User: The target is an acyl carrier protein from Sarumanvirus, possibly just one domain of it. Its sequence is: MNNVASRILGILSTELDLEPEHLSVDHSFHFSEFETALDDEFDLLSGAVVYEFMSVRDMASRIERVLA

The starting antibody Fv is: VH: QVQLVQSGGEVKKPGASVKVSCKASGYTFTDYIISWVRQAPGQGLEWMGWINPSKGTTNYEQKFQGRVTMTTDTSTGTAYMELRSLTSDDTAVYYCARIPRLSRGGPDLIGRVVWGQGTTVTVSS VL: DIQLTQSPDSLAVSLGERATINCKSSQSLTDEPVDKSYIAWYQQKPGQPPKLLIYWGSTRASGVPDRFSGSGSGTDFTLTISSLQAEDVAVYYCQQYWTHKLTFGGGTKVDIK

Here is the predicted structure of the unmutated complex.
């Protein structure tokens, strides 16, 4: 699990009020609902989060890409 | 009306520094990053980096890492780009442009890019 | 790092004829699952800042005439001016935003033949 994925899980745990052991990189979310938290964490430009349902693993891969 | 107004042209000697300003108006300054792009005479556009005014965080093109410093003054809505250790290869028109941050707009957000008018920097001995 | 190679470096096209400009990326700019291409096209006239024409590969920016269209996917992208007008004499640039290092292609100069 990379540093980006664990930071996303932290955001989800906080935003959804869930214990960390209830979250996995294979869980999927509508990440458009978390844009402010993601932008605050990662310095993201418009278009970095696509408005689709995807796993934390997939979102982490996309964020790793834009930050490269 | 959204506007980015840049400081006037400058003539510098090799080894000096230049600091170009970009005054933003007509929008919420911290909702957009400020990207800096330069263009040498007769050449293409070269991305230099950007700054997020909300956090003061920067992303520099590797070529400029160590020679460039981008800053903002959020109280005046002004972005700055300072380039140090100038050579004649740094003679160019320098542009600022705003680009939307993820959480601050609706669809077609990249389509909201706005450019400053450009600042000519001439480096000659 | 992503390199964008435009071709040709320049072209001359008769008024009313089609102009075709190519941009090749060193790596894919297309997010296949969501069918989004992270490429924009700009027009620049002498003494002016660049003007956005196309983003997301094929979406025209507000106020851009229908004669401008973008196409392509993966590593190969095209800007087409279907019927060249006198006011279209300019240099055209592609730009990638696949990463947050917002690099440009080298430009293509379009002139009237």

What is the site like?

Reply: On the target, an acidic helix carrying E35, D39 and D40 leads into a loop from D43 to M54, followed by a helix bearing D58, R62, R65 and V66. Numbering is sequential along each chain, with no antibody scheme. The structures here are modeled, so every effect on binding is a prediction rather than a measurement.

User: Does heavy-chain K55N + light-chain T99W cost us any binding?

Reply: Yes, the predicted loss is large. Heavy-chain K55 forms a salt bridge with target D43 and hydrogen-bonds to the D40 backbone, while light-chain T99 rests against target V66. The variant has no reliable pose, so lost charge and added bulk are both only suspects.

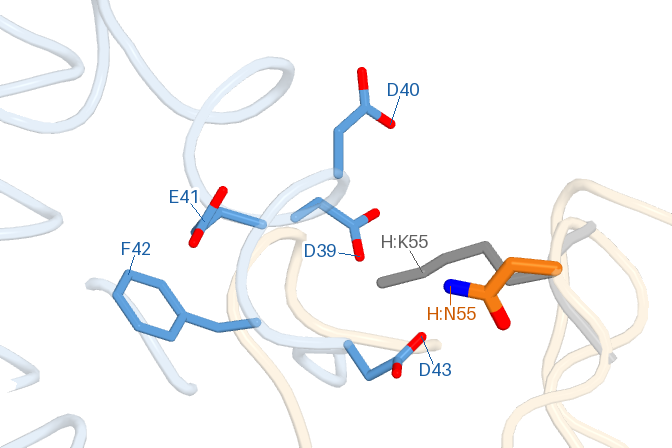
Heavy-chain K55N, laid onto the earlier pose near target D40 and D43, with the old side chain gray, the new one orange and target residues blue. These views use one predicted model apiece and draw its polar contacts as dashes; the discussion ignores those that don't recur across predictions.

User: How should heavy-chain R101I rank against the running best?

Reply: Far below it in predicted binding. R101, in CDR-H3, forms salt bridges with target D39 and D40. Isoleucine cannot, and the model finds no convincing pose. This lone swap suggests the acidic helix needs a positive partner.

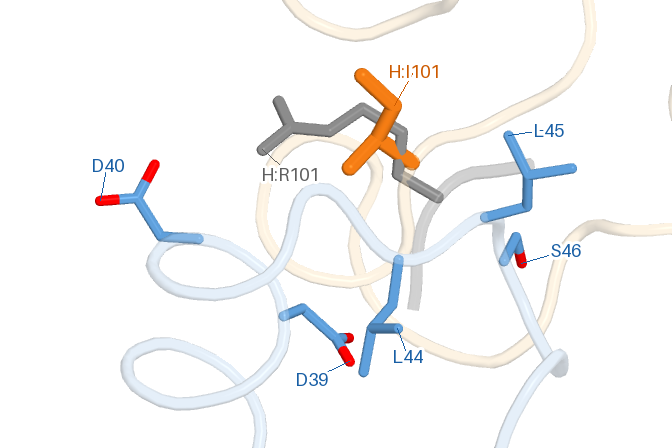
Heavy-chain R101I near target D39 and D40.

User: Consider heavy-chain P100W. Does it raise, lower or preserve binding?

Reply: It lowers predicted binding. Proline sits against target S46, sharing a backbone hydrogen bond. Tryptophan leans on target L45 instead, and heavy-chain R101 takes over the S46 bond while losing its bridge to target D39. The large ring seems to displace the loop.

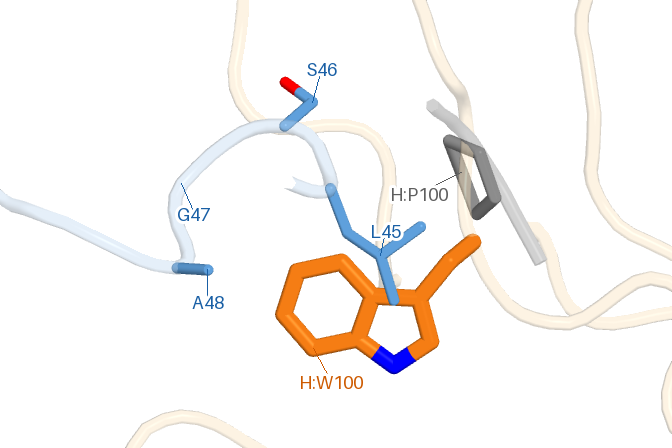
Heavy-chain P100W near target L45 and S46, with the old binder laid onto the new pose.

User: True or false: heavy-chain R101Y + light-chain P33E would outperform the running best.

Reply: False, it is expected to underperform. Tyrosine lies against target D43, giving up both salt bridges, and heavy-chain L102 loses its backbone bond to target L44. Light-chain E33, like proline, only grazes target R62. Losing the arginine is the likelier cause.

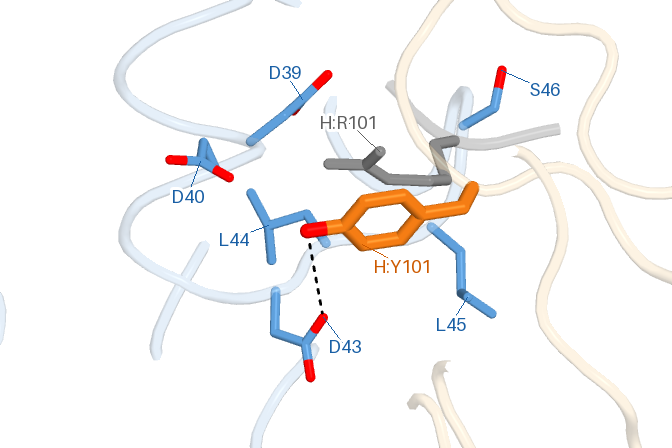
Heavy-chain R101Y near target D39, D40 and D43.

User: Is there a binding cost to heavy-chain K55I + P100E?

Reply: Yes, modeled binding falls. Isoleucine gives up lysine's bonds to target D40 and D43, while glutamate keeps proline's contacts with target S46. Heavy-chain R101 trades its bridge with target D39 for one with D43, which apparently fails to compensate.

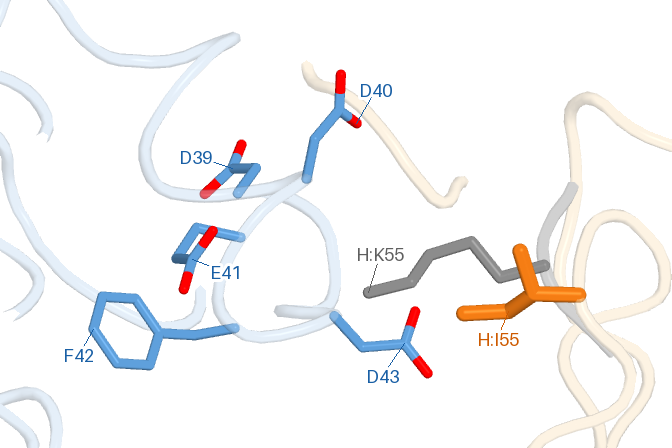
Heavy-chain K55I near target D40 and D43.

User: Where does heavy-chain I33N + L109Q rank?

Reply: About level with the running best in predicted binding. Asparagine still contacts target L45, but glutamine largely gives up leucine's contact with target S46. Heavy-chain K55 loses its bridge to target D43, while heavy-chain W50 and N52 gain packing on target L45 and D43, respectively. These changes may cancel.

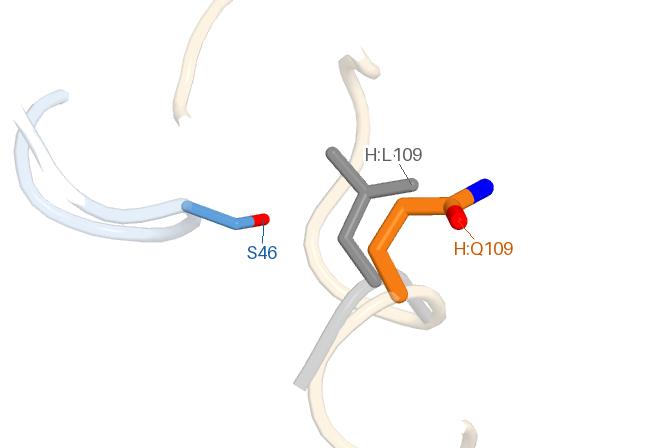
Heavy-chain L109Q near target S46.

User: Take light-chain D31N + P33S. Does binding rise, fall or hold?

Reply: It falls sharply in the prediction. Neutralizing D31 removes CDR-L1's salt bridge to target R62, though serine adds a hydrogen bond to target E52. Heavy-chain R101 also loses its bridge to target D39. One new hydrogen bond probably cannot replace these charge pairs.

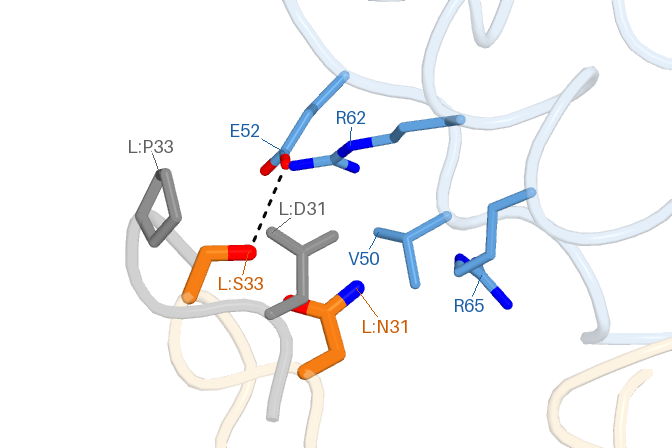
Light-chain D31N + P33S near target E52 and R62.

User: True or false: heavy-chain I33V + light-chain H100Q would beat the running best.

Reply: True, it is predicted to bind better and becomes the running best. Glutamine keeps histidine's contacts with target L45 and V66, adding a hydrogen bond to the D43 backbone and packing against L44. Its flexible amide may suit that loop's backbone. Valine still touches target L45, now joined by heavy-chain W50. Either swap could be responsible.

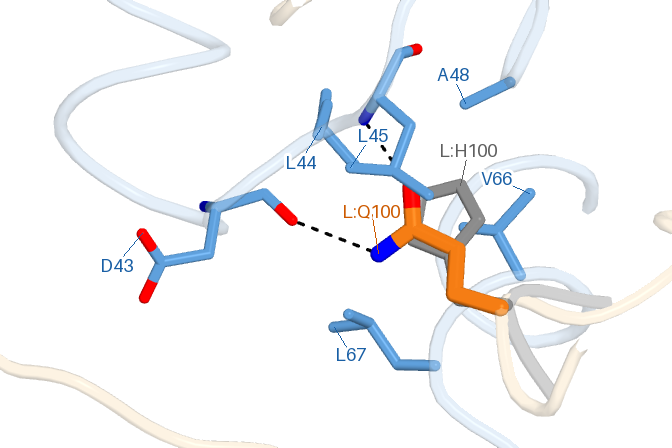
Light-chain H100Q near target D43, L44, L45 and V66.

User: Do we lose anything with heavy-chain P100T + R101Y?

Reply: Yes, a great deal of predicted binding. Threonine still touches target S46, but the backbone bond passes to tyrosine, which bridges to neither target D39 nor D40. Heavy-chain L102 loses contacts with target E35, D39 and L44. CDR-H3 appears to slip off the acidic helix.

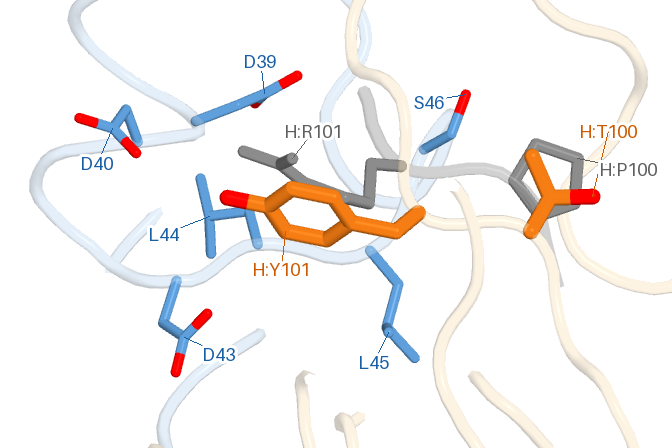
Heavy-chain P100T + R101Y near target D39, D40 and S46.

User: How does heavy-chain T57S + R104F rank?

Reply: Roughly level with the running best in the model, so it is not kept. Serine retains threonine's hydrogen bond to target D43, suggesting the hydroxyl is what matters. Neither residue at heavy-chain 104 makes lasting contact with the target.

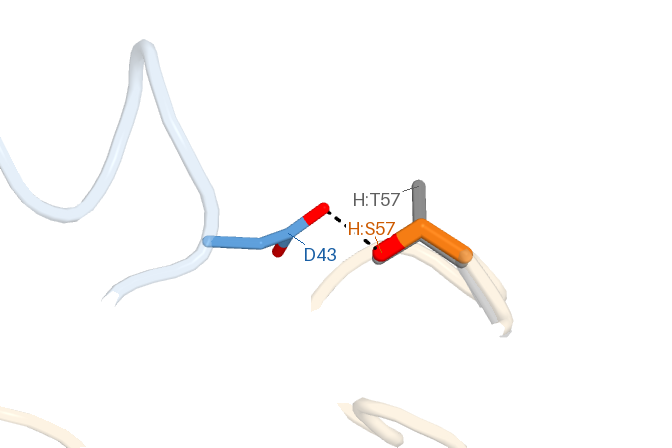
Heavy-chain T57S near target D43.

User: Consider heavy-chain R101D + I110Y. What happens to binding?

Reply: Predicted binding drops steeply. Aspartate replaces the partner of target D39 and D40 with a charge likely to repel them. Heavy-chain I110 only brushes target S46, and tyrosine's role is unclear because no dependable pose emerges.

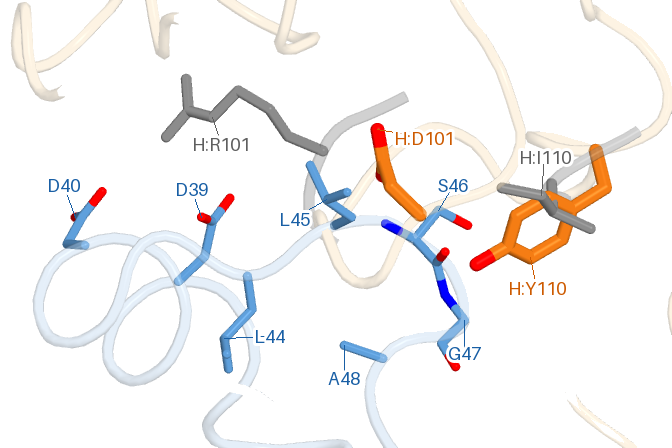
Heavy-chain R101D + I110Y, laid onto the earlier pose near target D39, D40 and S46.

User: True or false: heavy-chain L102I + light-chain L102F would outperform the running best.

Reply: True by prediction, and both swaps carry forward. Heavy-chain isoleucine trades contact with target E35 for S46, keeping D39, L44 and Y51. Heavy-chain I110 gains a backbone hydrogen bond to target S46. Light-chain phenylalanine meets target L45 as leucine does, perhaps covering it more fully, but the two effects cannot be separated.

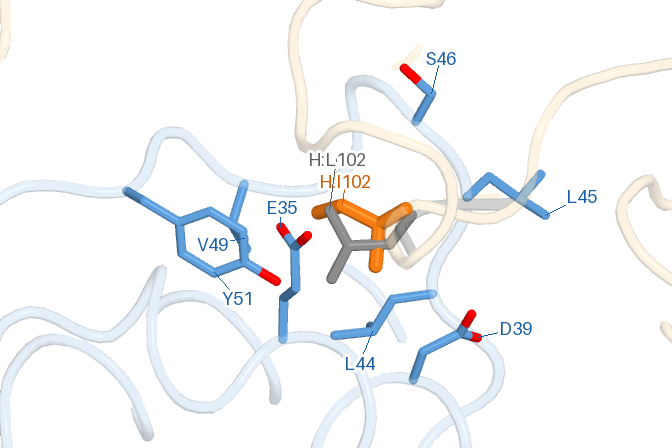
Heavy-chain L102I near target E35, D39, L44, S46 and Y51.

User: Does light-chain P33R cost us any binding?

Reply: No, it gains predicted binding and becomes the running best. Where proline only skims target R62, arginine reaches a salt bridge with target D58, hydrogen-bonds to the F53 backbone and lies against M54. These contacts apparently outweigh having target R62's like charge nearby, and the gain belongs to this swap alone.

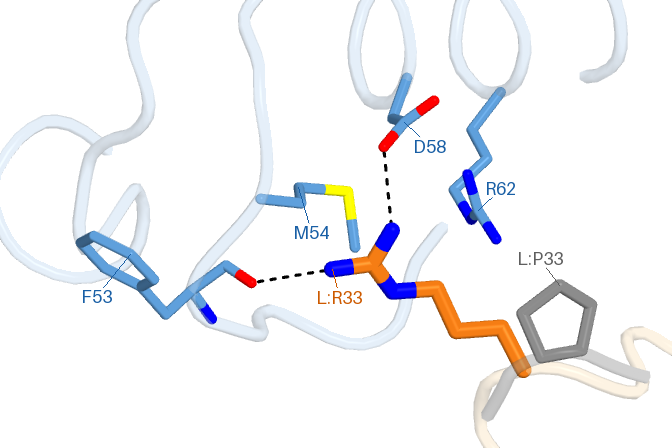
Light-chain P33R near target F53, M54, D58 and R62.

User: Where should heavy-chain R101S + light-chain K36W rank?

Reply: Far below the running best in expected binding. Serine loses the bridges to target D39 and D40, and heavy-chain I99, P100 and I102 each shed a contact. Tryptophan touches target V50 just as lysine does, so suspicion again falls on the missing arginine.

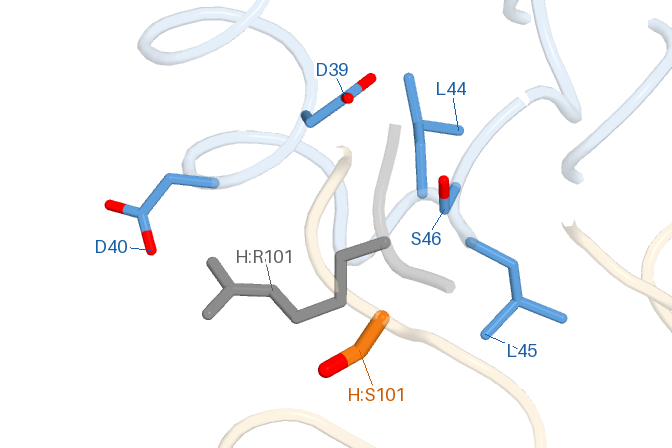
Heavy-chain R101S near target D39 and D40.

User: Take heavy-chain V33I + light-chain Y38K. Does it raise, lower or preserve binding?

Reply: It greatly lowers computed binding. Isoleucine keeps valine's contact with target L45. Light-chain Y38 lies against target R65, whereas lysine brings a like charge there, despite bonding to the target G47 backbone. Light-chain W56 also loses target G47 and V50. Repulsion is a plausible cause, though not isolated.

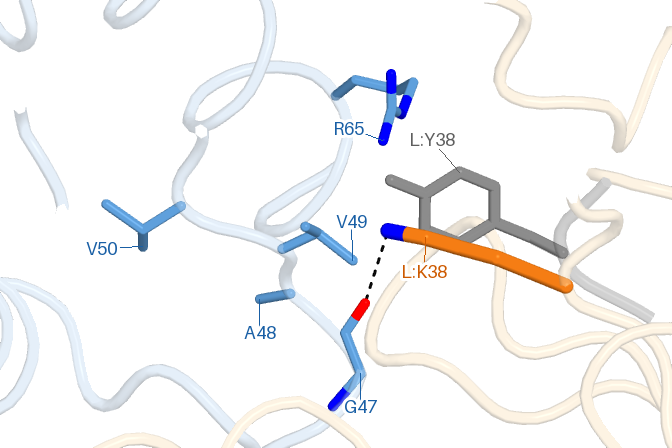
Light-chain Y38K near target G47 and R65.

User: True or false: heavy-chain P107Q + light-chain W98Y would beat the running best.

Reply: False, it is predicted to bind less well. Tyrosine keeps tryptophan's packing and backbone bond with target R65. Glutamine loses proline's backbone bond to target S46 and its contact with Y51, so the rigid proline may help shape CDR-H3.

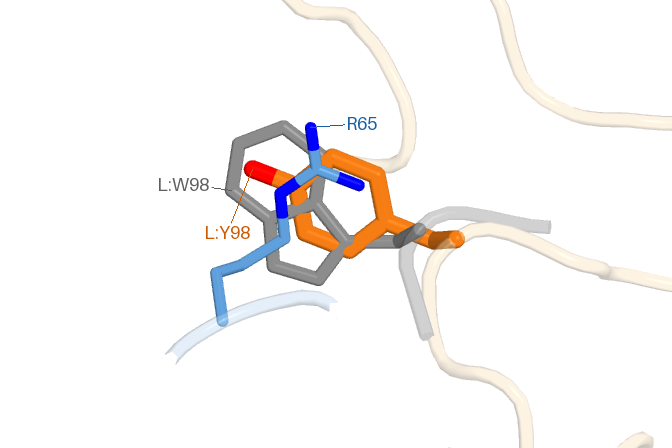
Light-chain W98Y near target R65.

User: Does heavy-chain I102L + R112E cost us anything?

Reply: No, predicted binding improves, and this becomes the running best. The restored leucine regains target E35 and bonds through its backbone to D39, giving up L45 and S46. Heavy-chain D108 gains a backbone bond to target S46. Neither residue at heavy-chain 112 steadily touches the target, so contacts do not reveal that swap's role. Since leucine and isoleucine each feature in a paired gain, neither is shown to be superior.

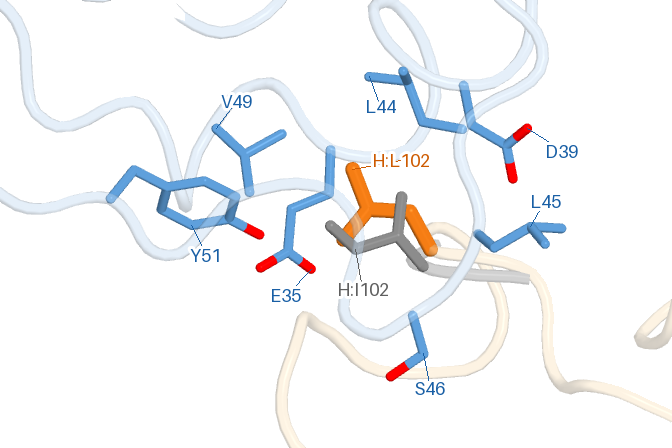
Heavy-chain I102L near target E35, D39, L44 and Y51.

User: Which design is best overall?

Reply: That one, carrying heavy-chain I33V + R112E and light-chain P33R + H100Q + L102F. It is predicted to bind far better than the start, with a confidently modeled interface. Its sequence is: VH: QVQLVQSGGEVKKPGASVKVSCKASGYTFTDYVISWVRQAPGQGLEWMGWINPSKGTTNYEQKFQGRVTMTTDTSTGTAYMELRSLTSDDTAVYYCARIPRLSRGGPDLIGEVVWGQGTTVTVSS VL: DIQLTQSPDSLAVSLGERATINCKSSQSLTDERVDKSYIAWYQQKPGQPPKLLIYWGSTRASGVPDRFSGSGSGTDFTLTISSLQAEDVAVYYCQQYWTQKFTFGGGTKVDIK

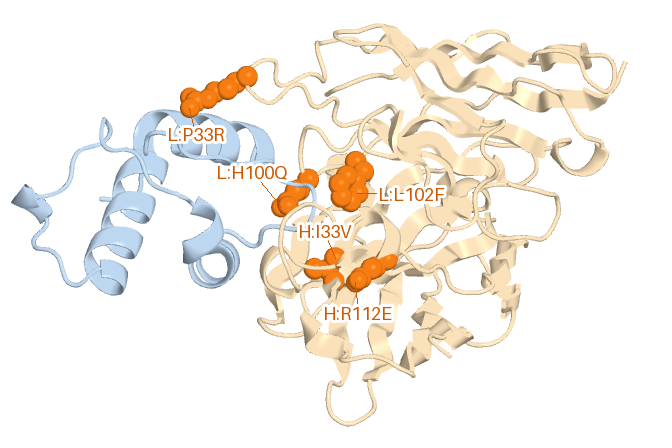
The whole final complex, with the target pale blue, the binder pale orange and side chains that differ from the start as orange spheres.

User: What does this target want from a binder?

Reply: The predictions favor matching charges around a hydrophobic center. On the acidic side, they favor heavy-chain R101 for target D39 and D40, with heavy-chain K55, N52 and a hydroxyl at 57 for target D43. Every variant replacing R101 fares worse.

In the center, target L45 is met by heavy-chain V33, W50 and I99 and by light-chain F102, while light-chain Q100 bonds to the target backbone. The models favor leucine or isoleucine at heavy-chain 102, against target L44 and Y51, and prolines at heavy-chain 100 and 107, beside target S46.

On the other side, they favor light-chain R33 reaching target D58 and E52, light-chain D31 pairing with target R62, and aromatics at light-chain 38 and 98 against target R65.

They disfavor tryptophan at heavy-chain 100 and, on the weaker evidence of paired swaps, removing the charge at heavy-chain 55 or light-chain 31, or placing lysine beside target R65.